Charged and oily side chains ask for opposite things from a binding partner, and the site on this helix-turn-helix protein from Clostridia offered both. Lysine and arginine lay among aromatic and aliphatic groups, spread over helices and loops. A nanobody had to cover the nonpolar surface without stranding polar groups that would otherwise be in water.

The target sequence was: MERPRFDIVASGERMREIRRQRNISVKQVMEYMGFESTQAVYKWEAGKCYPQADNLVALAILYNVSPMELLVEEDRVSSSSCLWGNLFAA

The starting nanobody was: DVQLVESGGGLVQPGGSLRLSCAASGDLSGILEMGWYRQAPGKQRELVATIQDEGDTLYADSVKGRFTISRDNAKNTVYLQMNSLRPEDTAVYYCNAFKYLYSGELVDYWGQGTLVTVSS

Predicted structure:
Amino acid sequence: MERPRFDIVASGERMREIRRQRNISVKQVMEYMGFESTQAVYKWEAGKCYPQADNLVALAILYNVSPMELLVEEDRVSSSSCLWGNLFAA
Amino acid sequence: DVQLVESGGGLVQPGGSLRLSCAASGDLSGILEMGWYRQAPGKQRELVATIQDEGDTLYADSVKGRFTISRDNAKNTVYLQMNSLRPEDTAVYYCNAFKYLYSGELVDYWGQGTLVTVSS
């Protein structure tokens, strides 16, 4: 059986998508995790790093999904991301 | 590709108020949050307040109830209203923007800083 390979950028986008579908803010995730800033959550969602194992499980619990739903398997084609983050947009 | 211009610093007596402004220009798409950090002489730069693109705000414990961060989307400007100022609030205040680039990178942009002095 071949080890699955995951797409860190697509996984981050999936984490963001699920969070937004639940109407949970980045600040709420930060507070739930006990973090002092929002930057770790943004780094996960931007695909800069994965949550550590305990944080991934905690995130899955908060979003009421399996941890596997937060990860996206590599499909050999880089997905194009929609632009997100727009502090001044109406 | 983001320029931040701070204004509103100055000298004020304890208990006084100041309002800092940070006007943003350039390519403003992808900004996830903006905020204010401060650095007093001999100390590390510390978070004061941020406002996220989804509308939430975050404050350092030392300023809660006294400082208010807000934004004016029409002017691409973030404000820090500082009330009940104390001598320990004396610092250089820096505007920060935390931006997601289309390339997938996360970057910080900083203003040049504005000095706030709280002294009798």

All structures and effects here were computed, and none was confirmed by experiment. Residues are numbered sequentially along each chain, without an antibody numbering scheme.

At the outset, the binder's Leu32 and Glu33 in CDR1 and Phe98 in CDR3 lay against the target's Tyr42. From CDR2, Glu54 formed salt bridges with the target's Arg19 and Arg20.

The first variant combined Y100L and E105Q in CDR3, and predicted binding was essentially unchanged. Tyr100 had rested on the target's Ala46, whereas leucine found Leu83 and Trp84, trading one nonpolar contact for others. Residue 105 only grazed the target's Lys48, whether charged or neutral. The starting design stayed in place.

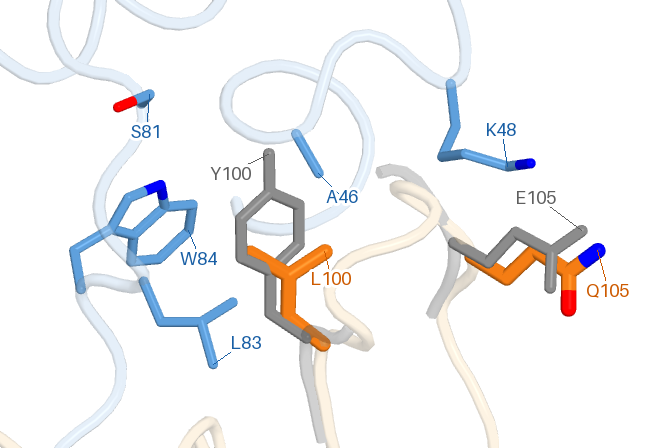
Y100L and E105Q near the target's Ala46, Lys48, Leu83 and Trp84, with old side chains gray, new ones orange and target residues blue. The close-ups each come from a single predicted structure, whose polar contacts are dashed; the text counts only contacts that most of the models share.

With I31G in CDR1 and L106V in CDR3, predicted binding was weaker. Ile31 had no consistent partner, but Leu106 had lain across the target's Lys43, Ala46 and Lys48. The variant could not be placed reliably. Valine may have been too short for that patch, or glycine may have loosened CDR1.

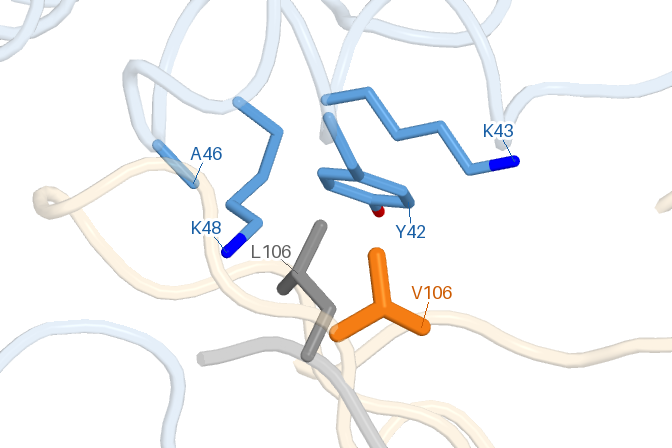
L106V, overlaid on the earlier pose, with the target's Lys43, Ala46 and Lys48.

Next came G30R in CDR1 and L58N in CDR2, and the predicted effect was positive. Where glycine had made no lasting contact, arginine brushed the target's Trp84, Gly85 and Asn86. Asn58 kept leucine's contact with the target's Met30, and its amide added a hydrogen bond to the backbone of Glu36. The binder's Gln52 and Asp53 also engaged Tyr42, while Glu33 stopped packing there. Neither swap could take sole credit, and both entered the best design so far.

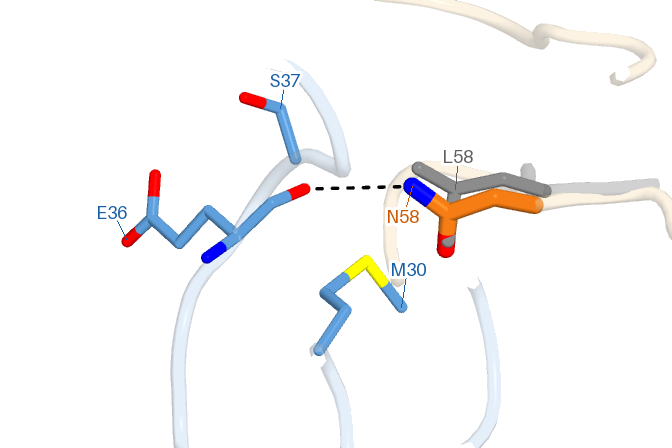
L58N beside the target's Met30, Glu36 and Ser37.

Pairing I31N with D53E in CDR2 made predicted binding much weaker. By now Ile31 packed on the target's Leu87, and their backbones shared a hydrogen bond. Asp53 had a salt bridge to the target's Arg16 and hydrogen bonds to Tyr42 and the Gly85 backbone. No dependable pose remained. Asparagine removed a nonpolar surface, and glutamate's extra carbon may have carried the charge past its partners.

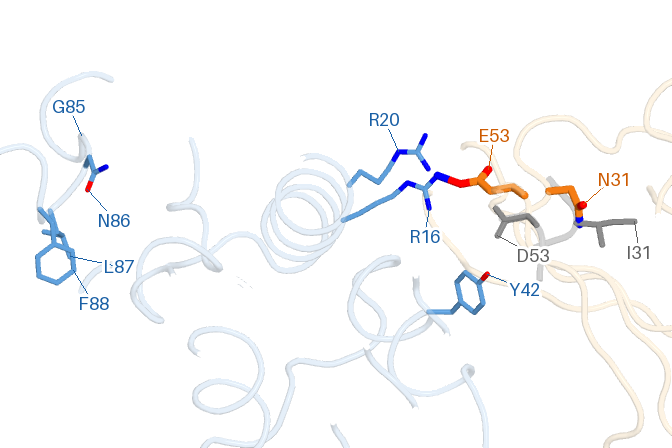
D53E and I31N among the target's Arg16, Tyr42, Gly85 and Leu87.

For S29L in CDR1 together with Y100W, the predicted effect was negative. Leucine skimmed the target's Asn86 as serine had, and tryptophan covered the same Ala46 and Trp84 as tyrosine, so the added bulk found no new partners. Elsewhere the binder's Asp108 gained a hydrogen bond to Gln39, and Asp53 lost its packing on Asn86. These small shifts did not clearly explain the decline.

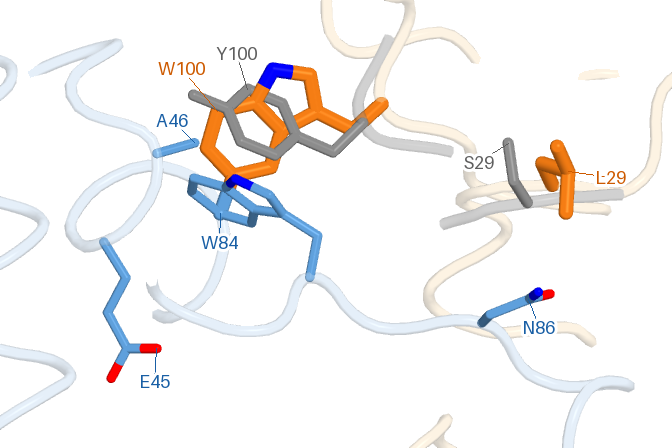
Y100W and S29L with the target's Ala46, Trp84 and Asn86.

Predicted binding was far weaker after D53S and L106A, which left the complex poorly defined. Serine lacked the charge that Asp53 had offered the target's Arg16. Alanine could hardly cover the lysine stems and Ala46 as Leu106 had. Either loss might have been enough.

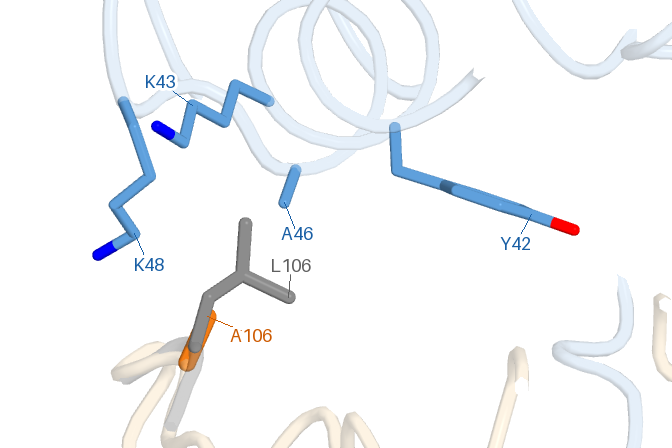
L106A, overlaid on the earlier pose, facing the target's Lys43, Ala46 and Lys48.

I31L with G104A in CDR3 had a large negative predicted effect. Ile31 had fitted against the target's Leu87, and the backbone of Gly104 had hydrogen-bonded to Lys48, but the variant found no convincing arrangement. Moving a branch point changes packing, and adding a methyl group restricts a backbone, so even these modest swaps may have disturbed the fit.

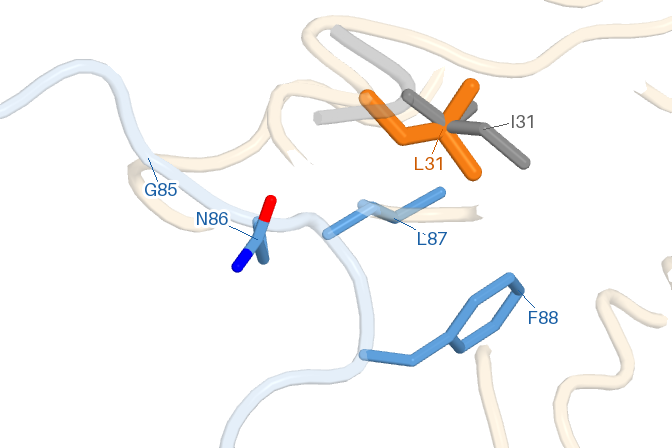
I31L next to the target's Asn86, Leu87 and Phe88.

The variant carrying Q52E in CDR2 and E105D gave much weaker predicted binding. Gln52 had lain against the target's Thr38 and Tyr42, while Glu105 had been at the fringe of Lys48. With no trustworthy pose, the cause was uncertain. One possibility was the cost of burying a new negative charge beside the binder's acidic Asp53 and Glu54.

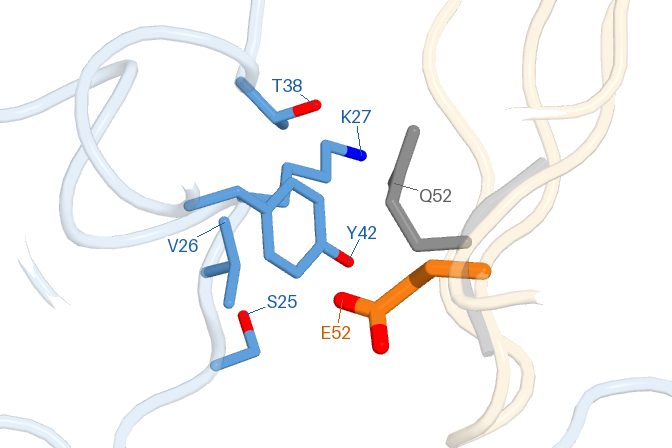
Q52E near the target's Lys27, Thr38 and Tyr42.

When Q52N was combined with Y100L, predicted binding was stronger. The shorter amide exchanged packing on the target's Thr38 and Tyr42 for a hydrogen bond to Tyr42. Leu100 made only glancing contact with Ala46, where tyrosine had covered Ala46 and Trp84. The binder's Glu54 settled against Val26 and gave up its salt bridge to Arg20. The new hydrogen bond may have helped, although the swaps were not separated. Both were kept in the best design so far.

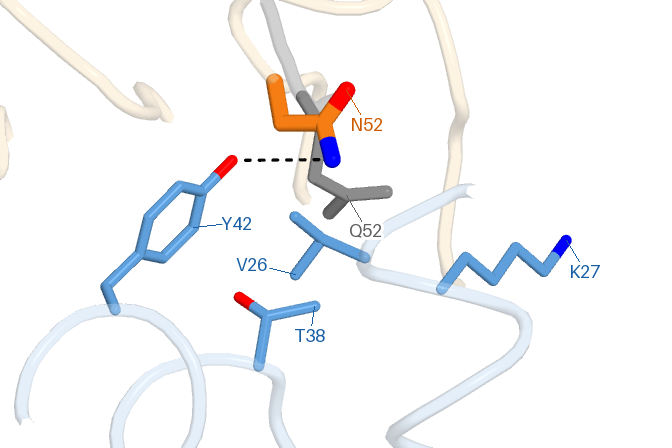
Q52N with the target's Val26, Thr38 and Tyr42.

Two neighboring swaps, L32R and E33D, had a strongly negative predicted effect. Leu32 had packed on the target's Tyr42 and Glu33 had hydrogen-bonded to Thr38, and the new pair yielded no reliable complex. Arginine brought charge to a nonpolar contact, while aspartate may have fallen short of the threonine.

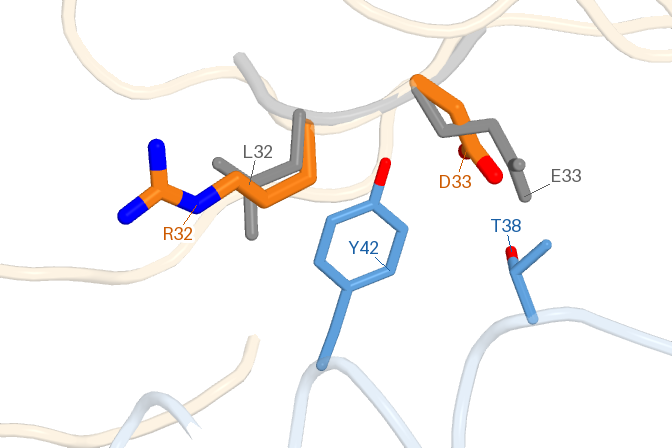
L32R and E33D, overlaid on the earlier pose, by the target's Thr38 and Tyr42.

N52Q and N58I left predicted binding about level. Glutamine now made the same hydrogen bond to the target's Tyr42 as asparagine, so either amide could serve. Ile58 lost the bond to the Glu36 backbone but packed on Lys27 as well as Met30. The binder's Glu54 regained Arg20 and left Val26, and Asp53 lost its bond to Tyr42. The exchanges apparently balanced, and the best design so far kept both asparagines.

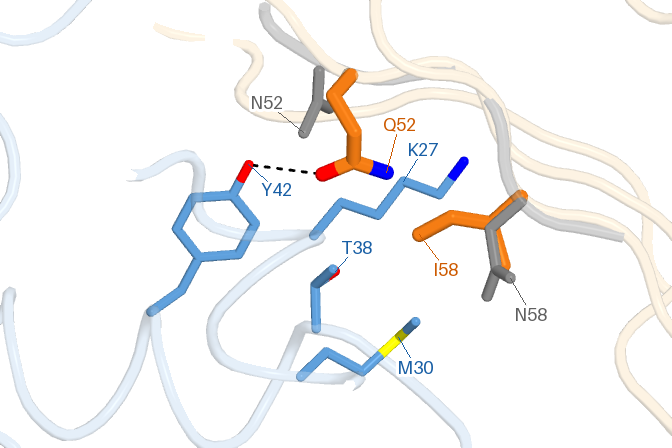
N58I and N52Q, with the old binder overlaid on the new pose, near the target's Lys27, Met30 and Tyr42.

With N52R and F98R, predicted binding became far weaker. Asn52 had bonded to the target's Tyr42, and Phe98 had packed against that ring and Gln39. No clear pose emerged, perhaps because two long cations suited neither the tight space nor a surface already bearing lysines.

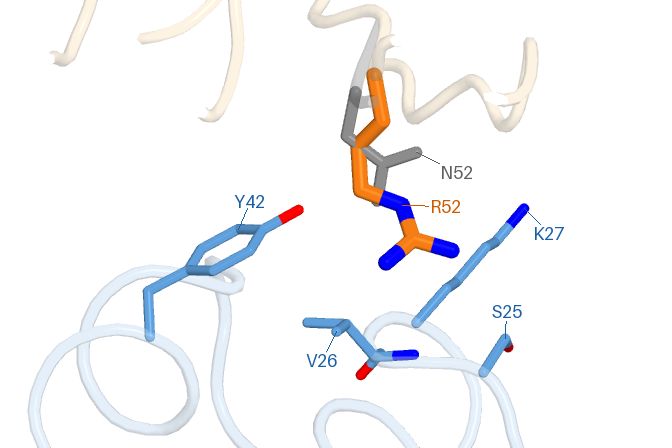
N52R, overlaid on the earlier pose, among the target's Val26, Lys27 and Tyr42.

The predicted effect of L32A with N52P was also sharply negative, and the binder's position was unresolved. Both original residues had touched the target's Tyr42. Alanine offered the ring much less surface, while proline could not supply the amide's hydrogen bond and may have distorted CDR2.

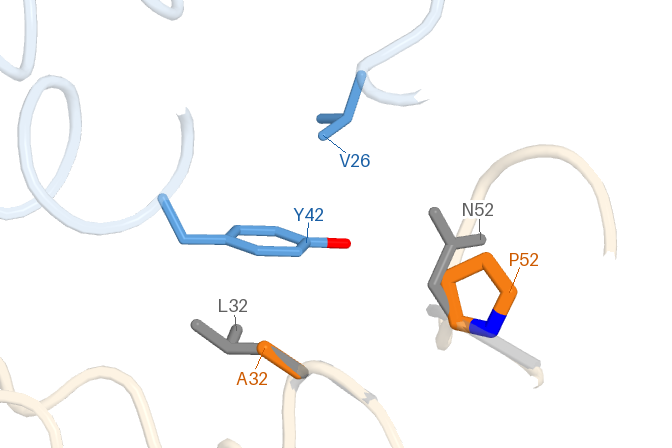
L32A and N52P, overlaid on the earlier pose, beside the target's Val26 and Tyr42.

N52M and D53W led to much weaker predicted binding. This time the new contacts could be read: methionine lay on the target's Lys27 and Thr38, and tryptophan on Gly85 and Asn86. Both hydrogen bonds from these positions to Tyr42 were gone, and the binder's Glu54 lost its hold on Val26. Nonpolar bulk seemed a poor substitute for that polar network.

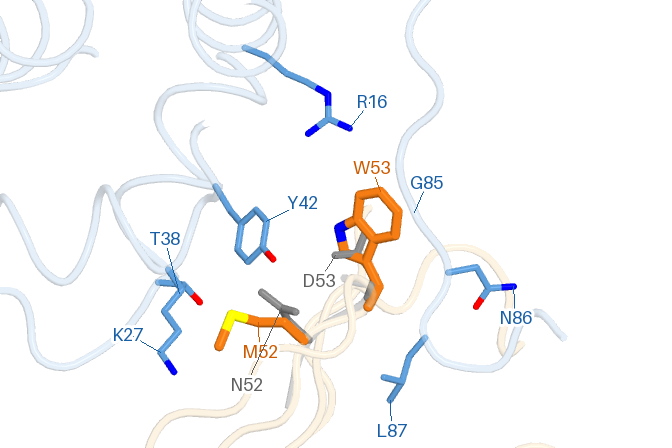
D53W and N52M, with the old binder overlaid on the new pose, near the target's Thr38, Tyr42, Gly85 and Asn86.

For D56N in CDR2 with F98V, the predicted effect was heavily negative. Asp56 had hydrogen-bonded to the target's Ser25 and rested on Lys27, and Phe98 had covered Gln39 and Tyr42. The variant had no settled placement. It had given up both a negative charge near a lysine and a broad aromatic face, and either could have mattered.

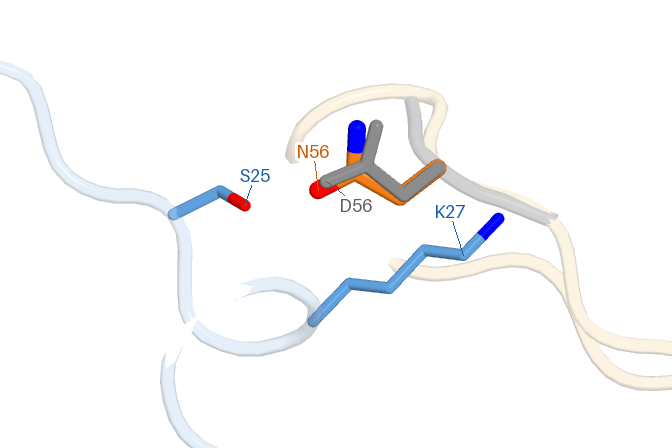
D56N, overlaid on the earlier pose, with the target's Ser25 and Lys27.

Predicted binding was considerably weaker with L32N and N52Y, and no credible pose was found. Asparagine made the leucine contact with the target's Tyr42 polar. Tyrosine could still hydrogen-bond in principle, but was probably too large to do so where Asn52 had.

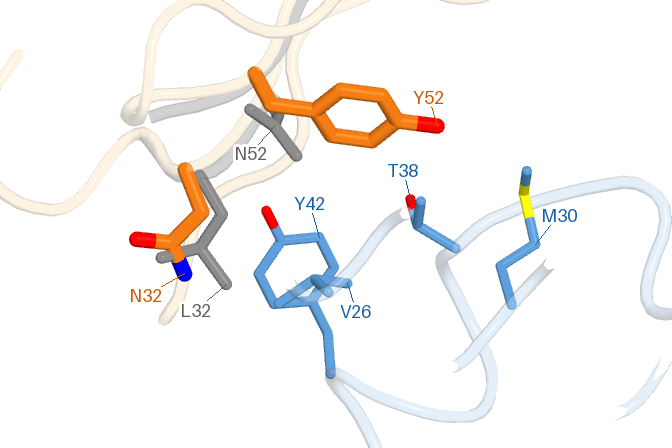
L32N and N52Y, overlaid on the earlier pose, near the target's Val26, Thr38 and Tyr42.

Combining L32T with D56W produced a large negative predicted effect and an uncertain complex. Threonine was shorter and more polar than the leucine that had met the target's Tyr42. Tryptophan put a bulky, neutral ring where a small acid had met Ser25 and Lys27, which may have compounded the loss.

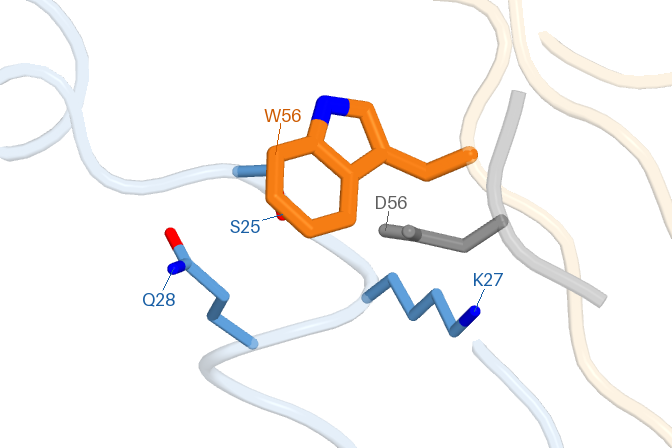
D56W beside the target's Ser25, Lys27 and Gln28.

D53Y and D56E made predicted binding far weaker, again without a well-defined pose. A ring replaced the carboxylate that had bonded to the target's Tyr42 and may have crowded it. Glu56 preserved charge but changed the reach toward Ser25 and Lys27.

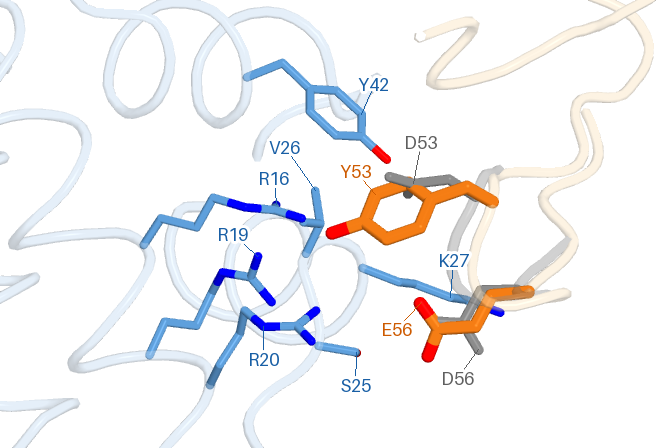
D53Y and D56E, overlaid on the earlier pose, with the target's Arg16, Ser25, Lys27 and Tyr42.

With I51D in CDR2 and E105D, predicted binding was stronger. Ile51 had no stable contact at this stage, and aspartate only brushed the target's Leu87. Asp105, however, formed a salt bridge with Lys48, which the longer glutamate had merely grazed. The binder's framework residue Arg71 also came to rest on Phe88. The salt bridge was a plausible contributor, but E105D had fared poorly alongside Q52E, so its company or background evidently mattered. Both swaps were retained.

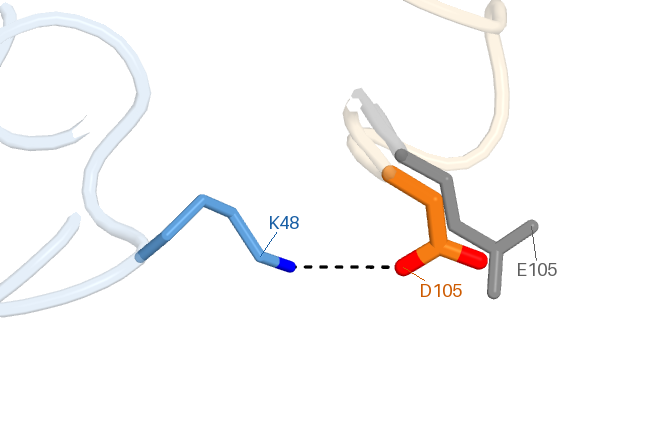
E105D, with the old binder overlaid on the new pose, facing the target's Lys48.

That variant was the best overall, carrying G30R, I51D, Q52N, L58N, Y100L and E105D. Its predicted binding was much stronger than that of the starting nanobody, and its interface was modelled with confidence.

The final sequence was: DVQLVESGGGLVQPGGSLRLSCAASGDLSRILEMGWYRQAPGKQRELVATDNDEGDTNYADSVKGRFTISRDNAKNTVYLQMNSLRPEDTAVYYCNAFKLLYSGDLVDYWGQGTLVTVSS

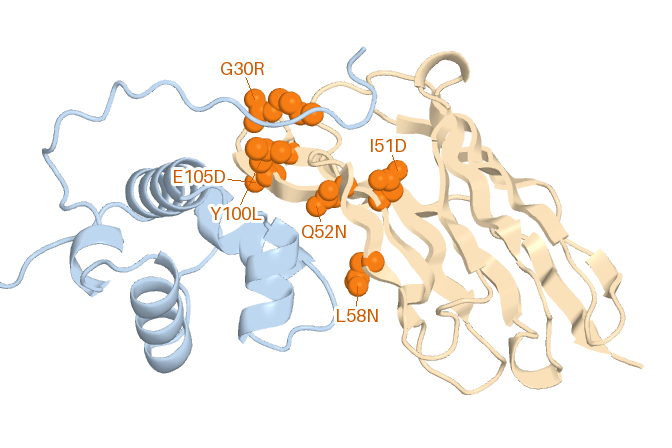
The whole final complex, with the target pale blue, the binder pale orange and side chains that differ from the start as orange spheres.

So what did this target want? Since swaps always came in pairs, the preferences at single positions remained inferences. Around the target's Tyr42, the predictions favored nonpolar cover from the binder's Leu32 and Phe98, with hydrogen bonds from an amide at 52 and aspartate at 53. The target's Leu87 and Phe88 drew a second nonpolar cluster, including the binder's Leu28, Ile31 and Met34, supported by framework residues. A full-length leucine at binder position 106 suited Lys43, Ala46 and Lys48.

Around those patches, the predictions favored well-placed polar groups on the binder: Glu54 at Arg19, Asp56 by Lys27, Asp105 at Lys48 and Glu33 at Thr38. Binder position 58 accepted asparagine or isoleucine against Met30, and leucine was enough at 100. The predictions argued against shrinking or adding polarity to residues 31, 32, 98 and 106, replacing the aspartates at 53 and 56, or putting charge, proline or bulk at 52.